Interviewer: The target is a STAS domain-containing protein from Pseudoalteromonas.

Target sequence: MIGHGKISCTWQSNILHLNVFGPFNVIGVKSAFEELKKQATICSQDTWYRIDVIDEQTLGCPEVMKIIGQTYVWSLENNCQMIAIVCANRVQLSLLNAFIEKSGLNIRAFTNQEEAIATLHNLSTQRG

Starting nanobody, numbered sequentially along the chain: EVQLQASGGGLVQAGGSLRLSCAASGRTSSILASAWFRQAPGKEREFVTAIYFLVGYTSYTDSVKGRFTISRDNAKNTVYLEMNSLKPEDTAVYYCATVVGDGYARLNYESVYNYWGQGTQVTVSS

The two are predicted to dock like this:
């Protein structure tokens, strides 16, 4: 079975920017998770931040969503201080806010990419 | 308000296997994660593995990867540690612990965990 979905990763200072292109199947989201791990280890800083810009097709079936959630926990367990998720629409925003509330994870969902970037940048400069 | 009972330890020869259990009682619906720590004689207690319940995320200290597996039976409120290919250096008292709360914390930090079991001895002979 061929994997579907992909991510594109770019570092800007200590903020890792992910552009996320769905739809994902389980093979595809596992492959993207491995790519995230590789890209996160390229930056040798003790602390970092993550911003995901997701497309309309990123959020999918329950098994894919579970693995996406595992990527958040992995990041936070590996020195990521906060995750911002820029949603493509209000349905995604509602779904992610419900997940975030249940999870207790340091994640915040946005519909505006510039606001998300500014939020992470302010946090990054306050702590050094 | 959460009580943990660890069991399943014992004496086993190198290369052998054991399965530890950590049964939770009380207000178990608020548990976010469970972990196993271990303390060898004369050493500080160290992280072994954790499971984060909402998404089934697991992590392992490097020395046990591929040999140990953490799992959860939600119906029984029990977390398990399957230990295979045991080595003498795995000899320790194994403690289970849980975190209850509403905020993120690093799951490999001992101080994150609110509730602890009494521990169960694992002894691996050569």
């Amino acid at each position: 079975m061929i994997g579907h979905g992909k991510i594109s990763c770019t570092w800007q200072s200590n903020i890792l920017h992910l552009n996320v292109f769905g739809p994902f199947n389980v093979i595809g989201v596992k492959s993207a998770f491995e790519e995230l791990k590789k890209q996160a280890t390229i930056c040798s800083q003790d602390t970092w931040y993550r911003i995901d810009v997701i497309d309309e097709q990123t959020l999918g079936c329950p098994e894919v969503m579970k693995i996406i959630g595992q990527t958040y926990v992995w990041s936070l367990e590996n020195n990521c201080q906060m995750i911002a998720i820029v949603c493509a629409n209000r349905v995604q925003l509602s779904l992610l806010n419900a997940f975030i509330e249940k999870s207790g994870l340091n994640i915040r969902a946005f519909t505006n990419q510039e606001e998300a970037i500014a939020t992470l940048h302010n946090l990054s400069t306050q702590r050094g | 308000e959460v009580q943990l009972q660890a069991s399943g330890g014992g004496l086993v020869q190198a290369g052998g296997s054991l399965r530890l259990s950590c049964a939770a009682s009380g207000r178990t619906s608020s548990i976010l994660a469970s972990a196993w720590f271990r303390q060898a004689p004369g050493k500080e207690r160290e992280f072994v593995t954790a499971i984060y319940f909402l998404v089934g995320y697991t992590s392992y200290t490097d020395s046990v990867k591929g040999r140990f597996t953490i799992s959860r039976d939600n119906a029984k409120n029990t977390v398990y540690l399957e230990m295979n290919s045991l080595k003498p250096e795995d000899t320790a008292v194994y403690y289970c612990a849980t975190v209850v709360g509403d905020g993120y914390a690093r799951l490999n930090y001992e101080s994150v965990y609110n509730y602890w079991g009494q521990g169960t001895q694992v002894t691996v002979s050569s």

Designer: Every structure and binding outcome here comes from prediction rather than measurement.

Interviewer: What does V112S do in the nanobody's CDR3?

Designer: It is predicted to be beneficial and becomes the current lead. Neither valine nor the smaller, polar serine keeps steady contact with the target, so the interface doesn't explain the gain.

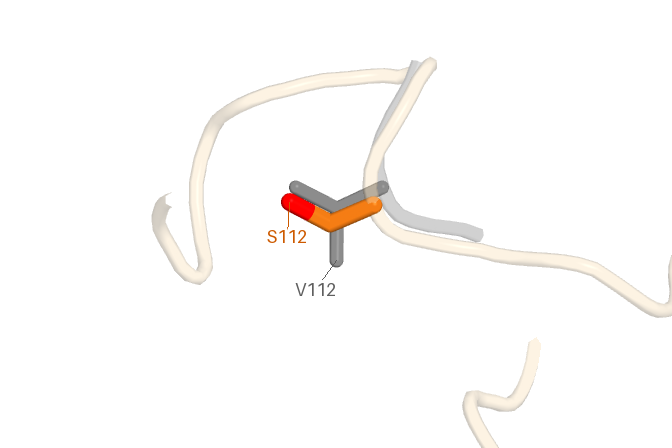
V112S, with no target residue near enough to draw; close-ups show old side chains in gray, new ones in orange and target residues in blue. Each close-up shows one of several predicted models, with close polar atoms joined by dashes; the text follows the consensus of the predictions, so the two can differ.

Interviewer: And D102S+A105I, in the same loop?

Designer: That variant is predicted to bind better, and both mutations carry forward. Binder A105 only grazed target E77, whereas isoleucine rests against target G104 and forms a backbone-to-backbone hydrogen bond with it. Binder R106 stops packing on E77, and position 102 has no steady contact before or after. The new G104 contact is a plausible cause, but the mutations aren't tested separately.

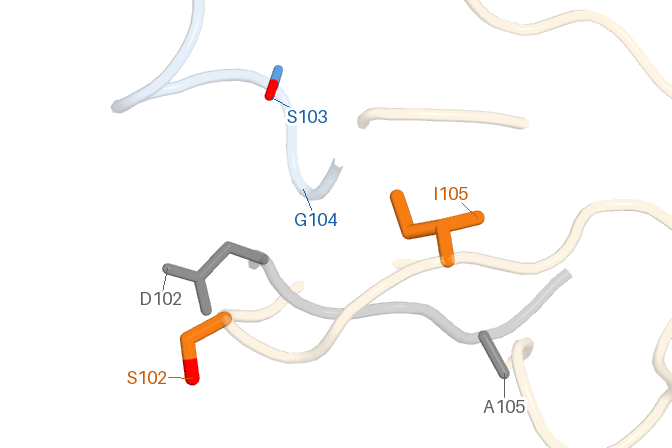
D102S+A105I near target S103 and G104, with the old binder laid onto the new pose.

Interviewer: How does Y57E+I105F fare?

Designer: It is predicted to be strongly deleterious, with no reliable binding arrangement emerging. In the current lead, CDR2's Y57 lies against Q70, V73 and W74 on a target helix. Glutamate puts a charge on that partly greasy patch, while phenylalanine may fit poorly beside target G104. Either could be responsible.

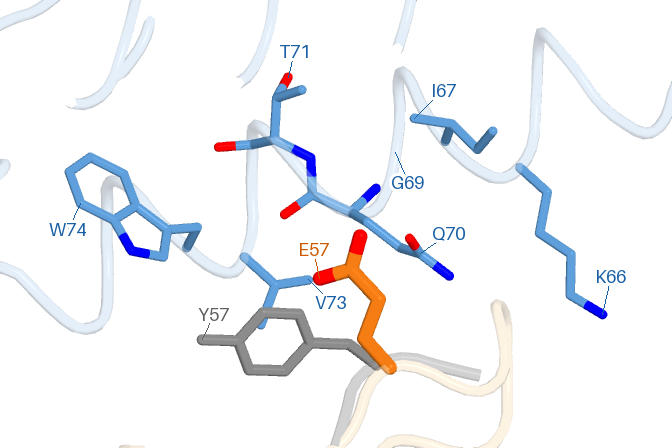
Y57E near target Q70, V73 and W74, with the variant laid onto the current lead's pose.

Interviewer: What about Y57G+R106S?

Designer: I expect it to hurt badly. Glycine barely reaches target V73, and serine gives up R106's light contacts around target L76, E77, C80 and Q81. The nanobody shifts: its L32 meets target K102 and its S59 bonds to E77, but its Y52 and L107 lose their hydrogen bonds and V55 stops packing on Q70. Removing the ring may unseat CDR2, though R106S could contribute.

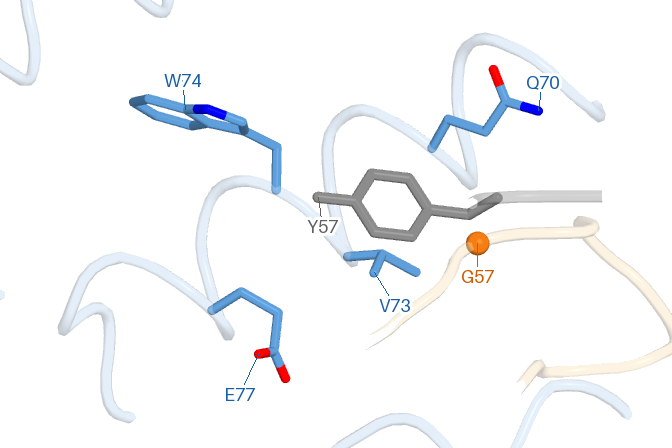
Y57G beside target Q70, V73, W74 and E77.

Interviewer: What happens with L54F+I105T?

Designer: Binding is predicted to be worse. In CDR2, phenylalanine touches the same target residues as leucine, F99, K102 and S103, but neighboring V55 loses F99. Threonine gives up the packing and backbone bond at target G104 and just brushes E77. Binder Y104 gains contacts with target L76 and E77, apparently too little to compensate.

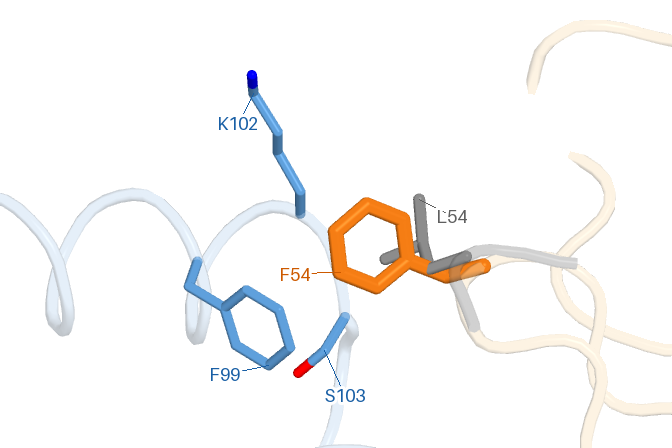
L54F beside target F99, K102 and S103.

Interviewer: And Y57V+R106Y?

Designer: It is predicted to bind far worse, and the model can't place it convincingly. Valine is hydrophobic but probably too short to span target Q70, V73 and W74 as tyrosine does. The accompanying change at binder 106 prevents a firm assignment of blame.

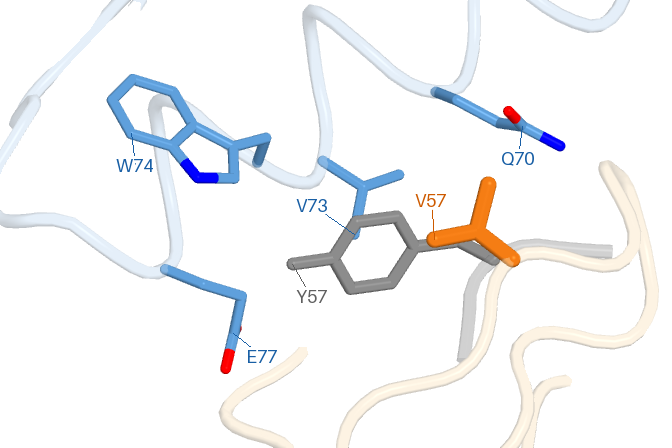
Y57V near target Q70, V73, W74 and E77, overlaid on the current lead's pose.

Interviewer: What does L32Y do in CDR1?

Designer: It is expected to hurt. Leucine skims target K102, S103 and G104, while tyrosine makes no lasting contact. In CDR3, I105 loses its backbone bond to target G104, and Y104 trades packing on target N106 for contacts with L76. The larger ring may be disturbing the neighboring loop.

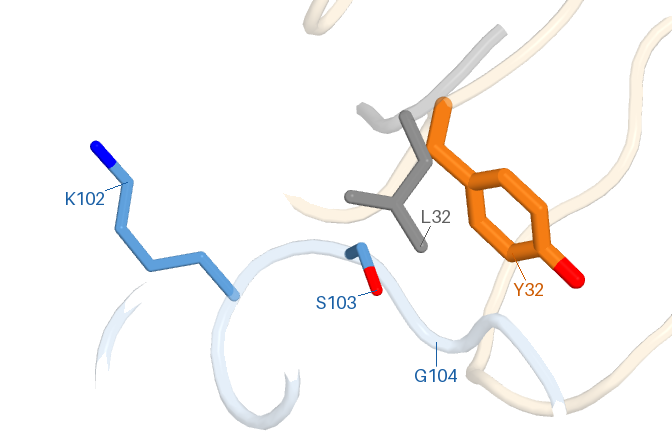
L32Y near target K102, S103 and G104.

Interviewer: How about Y52N+Y57K in CDR2?

Designer: The pair is predicted to be severely deleterious and yields no trustworthy pose. Binder Y52 normally packs against target V73 and L105 and hydrogen-bonds to the backbone of S103. Asparagine lacks that reach, and lysine lacks Y57's flat face, so together they probably leave the hydrophobic surface around V73 poorly covered.

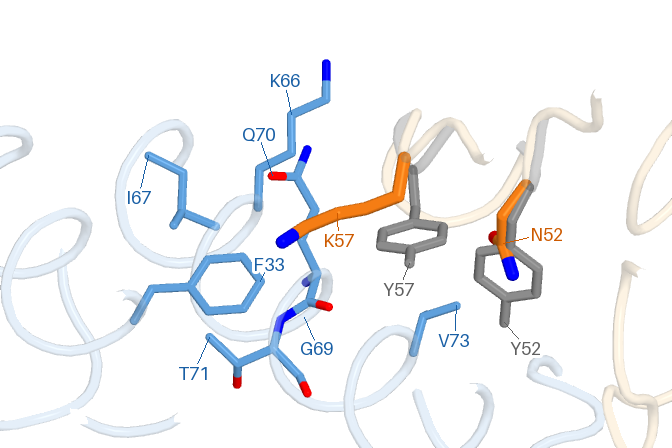
Y52N+Y57K near target F33, G69, Q70 and V73, overlaid on the current lead's pose.

Interviewer: What comes of I105N+L107R in CDR3?

Designer: Predicted binding is much worse. Arginine forms a salt bridge with target E77, but the backbone hydrogen bond that L107 made there disappears. Asparagine leaves target G104 and merely grazes L76, while binder G103 takes over the backbone pairing with G104 and Y57 picks up E77. CDR3 seems to rearrange, and the charge pair doesn't rescue it.

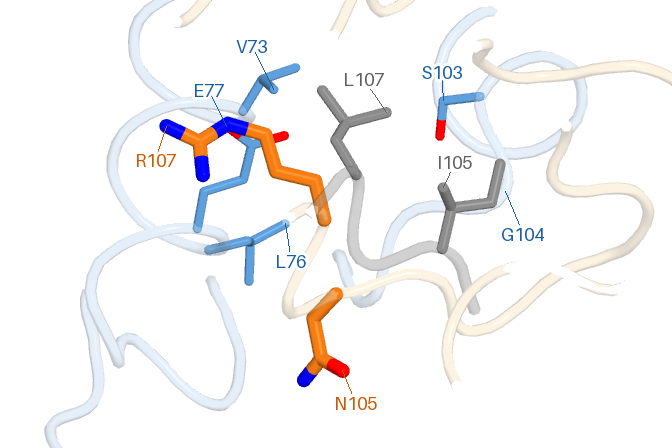
I105N+L107R near target L76, E77, S103 and G104.

Interviewer: And L54R?

Designer: This is expected to hurt greatly, with no dependable pose. Leucine sits against target F99, K102 and S103. Arginine would bring a positive charge beside that lysine and a polar tip to a hydrophobic contact, a likely mismatch.

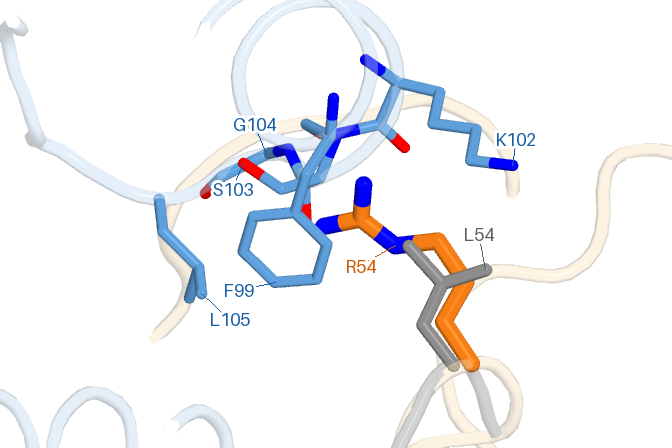
L54R near target F99, K102 and S103, overlaid on the current lead's pose.

Interviewer: What does Y57F do?

Designer: It is predicted to be deleterious. Phenylalanine still packs on target Q70, V73 and W74, so the contacts don't account for the decline. The only chemical difference is the hydroxyl, which seems to matter despite making no steady hydrogen bond to the target in the current lead.

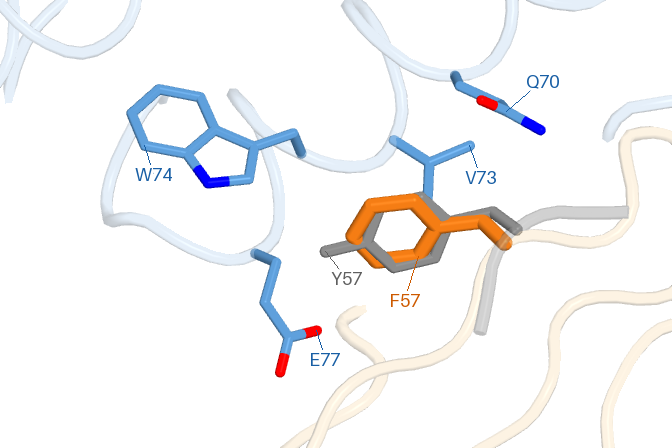
Y57F beside target Q70, V73, W74 and E77.

Interviewer: How does L107K turn out?

Designer: It is predicted to bind much worse. Lysine packs on target E77 but forms no salt bridge and loses the backbone bond. Binder G103 again replaces I105 as the backbone partner of target G104, while binder L32 and Y57 gain packing on target S103 and E77, respectively. As with arginine, I suspect that replacing leucine unsettles CDR3.

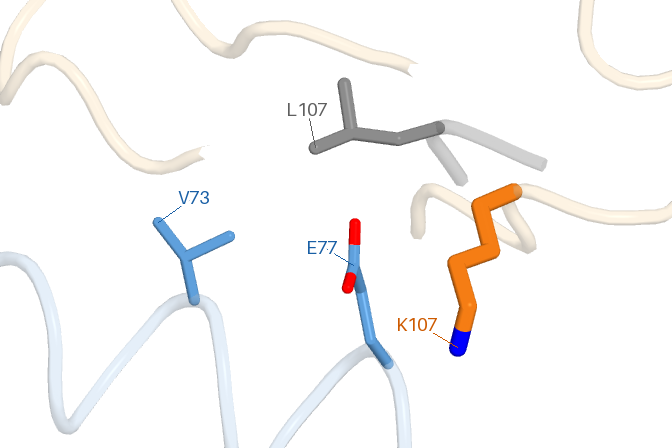
L107K beside target V73 and E77.

Interviewer: What about Y104E in CDR3?

Designer: It is predicted to be neutral, so the current lead stays. Tyrosine packs on target L105 and N106 and hydrogen-bonds to N106; glutamate keeps only the N106 packing. Binder L107 also lets go of target E77. However, binder Y57 and S59 now hydrogen-bond to E77 and V55 reaches target K66, which may balance the losses.

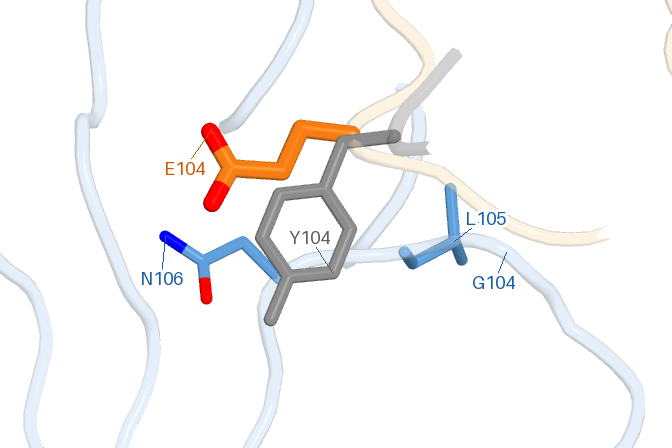
Y104E beside target G104, L105 and N106.

Interviewer: And Y104V?

Designer: Valine is expected to hurt. It loses tyrosine's contacts with target L105 and N106 and takes the backbone bond to target G104 away from binder I105. Given the glutamate result, this position may need enough length to reach N106 more than it needs a ring.

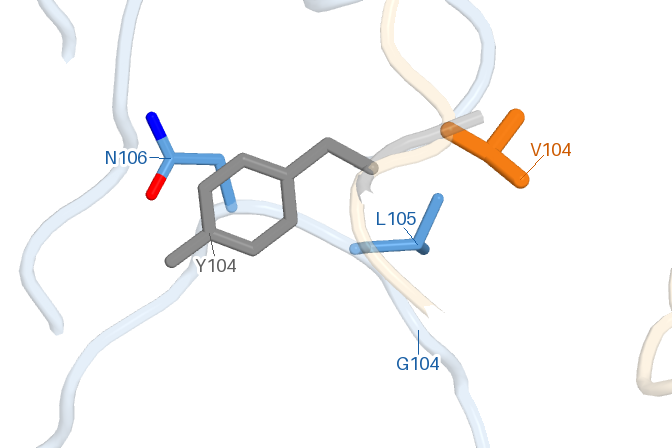
Y104V beside target G104, L105 and N106.

Interviewer: What happens with S34T+G56D+N108R?

Designer: The combination is expected to help and becomes the current lead. In CDR2, G56 hardly touched target K66 and Q70, whereas aspartate forms a salt bridge with K66. Binder V55 also gains packing on K66, and R106 bonds to the backbone of target C80. Position 34 in CDR1 still has no steady contact, and 108 in CDR3 still just brushes target E77. The salt bridge is an appealing explanation, but no variant isolates it.

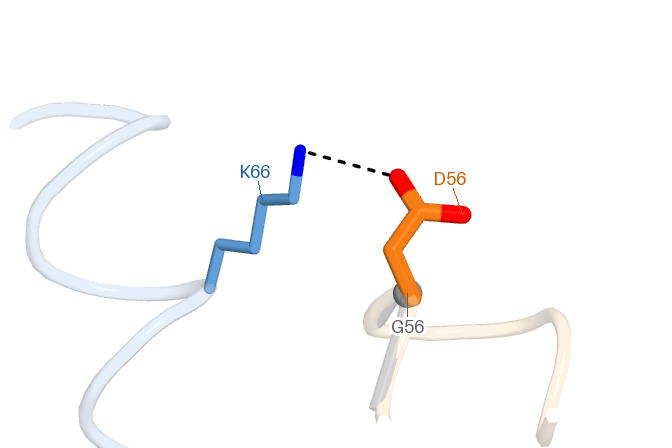
G56D beside target K66.

Interviewer: How does V55Y fare in CDR2?

Designer: It is predicted to bind worse. Valine nestles among target K66, G69, Q70 and F99, with a backbone bond to Q70. Tyrosine keeps that bond, reaches V73 and bonds to the backbone of F99, but stops packing on K66 and Q70. Binder L54 also loses F99 and K102, suggesting that the ring crowds its neighbor.

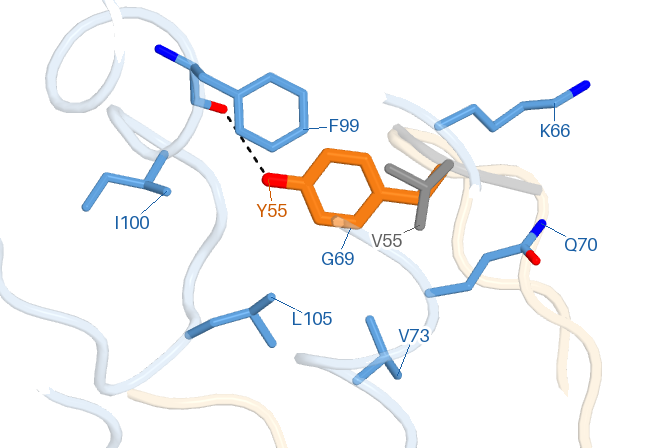
V55Y among target K66, G69, Q70, V73 and F99.

Interviewer: And V55A+Y57R?

Designer: That is predicted to be highly deleterious, leaving no credible pose. Alanine would fill less of the space by target G69 and F99, and arginine replaces the ring lying on V73 and W74 with a flexible, charged chain. Their separate effects are unknown.

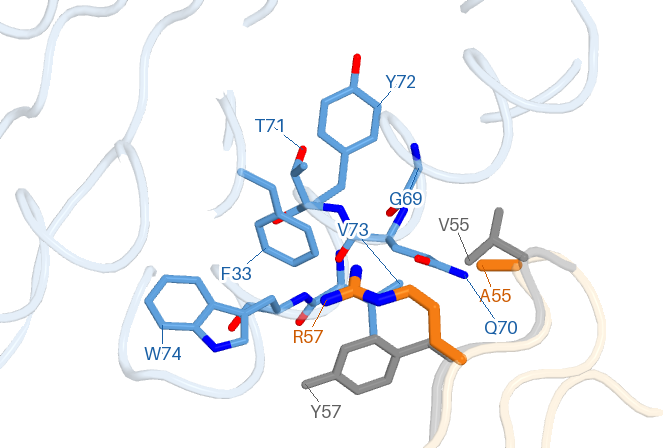
V55A+Y57R near target G69, Q70, V73 and W74, overlaid on the current lead's pose.

Interviewer: Which design comes out best overall?

Designer: The one carrying S34T+G56D+D102S+A105I+N108R+V112S. It is predicted to bind far better than the starting nanobody, with a confidently modelled interface.

Final sequence: EVQLQASGGGLVQAGGSLRLSCAASGRTSSILATAWFRQAPGKEREFVTAIYFLVDYTSYTDSVKGRFTISRDNAKNTVYLEMNSLKPEDTAVYYCATVVGSGYIRLRYESSYNYWGQGTQVTVSS

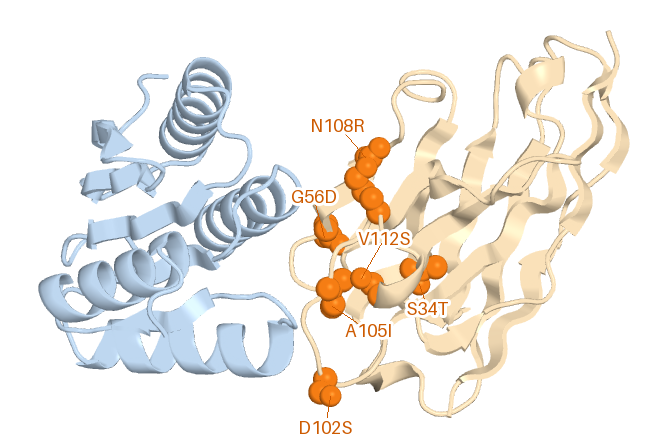
The final complex, with the target pale blue, the binder pale orange and side chains that differ from the start as orange spheres.

Interviewer: So what does this target want from a binder?

Designer: The predictions favor a largely hydrophobic CDR2 against the target's helices. Binder Y52 covers target V73 and L105 and bonds to the backbone of S103. Leucine at binder 54 suits target F99 and K102, and compact valine at 55 fits beside G69. Tyrosine at 57 spans target Q70, V73 and W74, and every variant replacing it is predicted to bind worse. Aspartate at 56 complements target K66, although its benefit is modelled only in combination.

In CDR3, they favor backbone hydrogen bonds, with binder I105 meeting target G104 and binder L107 meeting target E77. Binder R106 bonds to the backbones of target L76 and C80, while binder 104 accepts tyrosine or glutamate against target N106.

They argue against bulky rings at binder 32 and 55, arginine at 54, a short valine at 104, and a positive charge at 107, however inviting the target's E77 looks.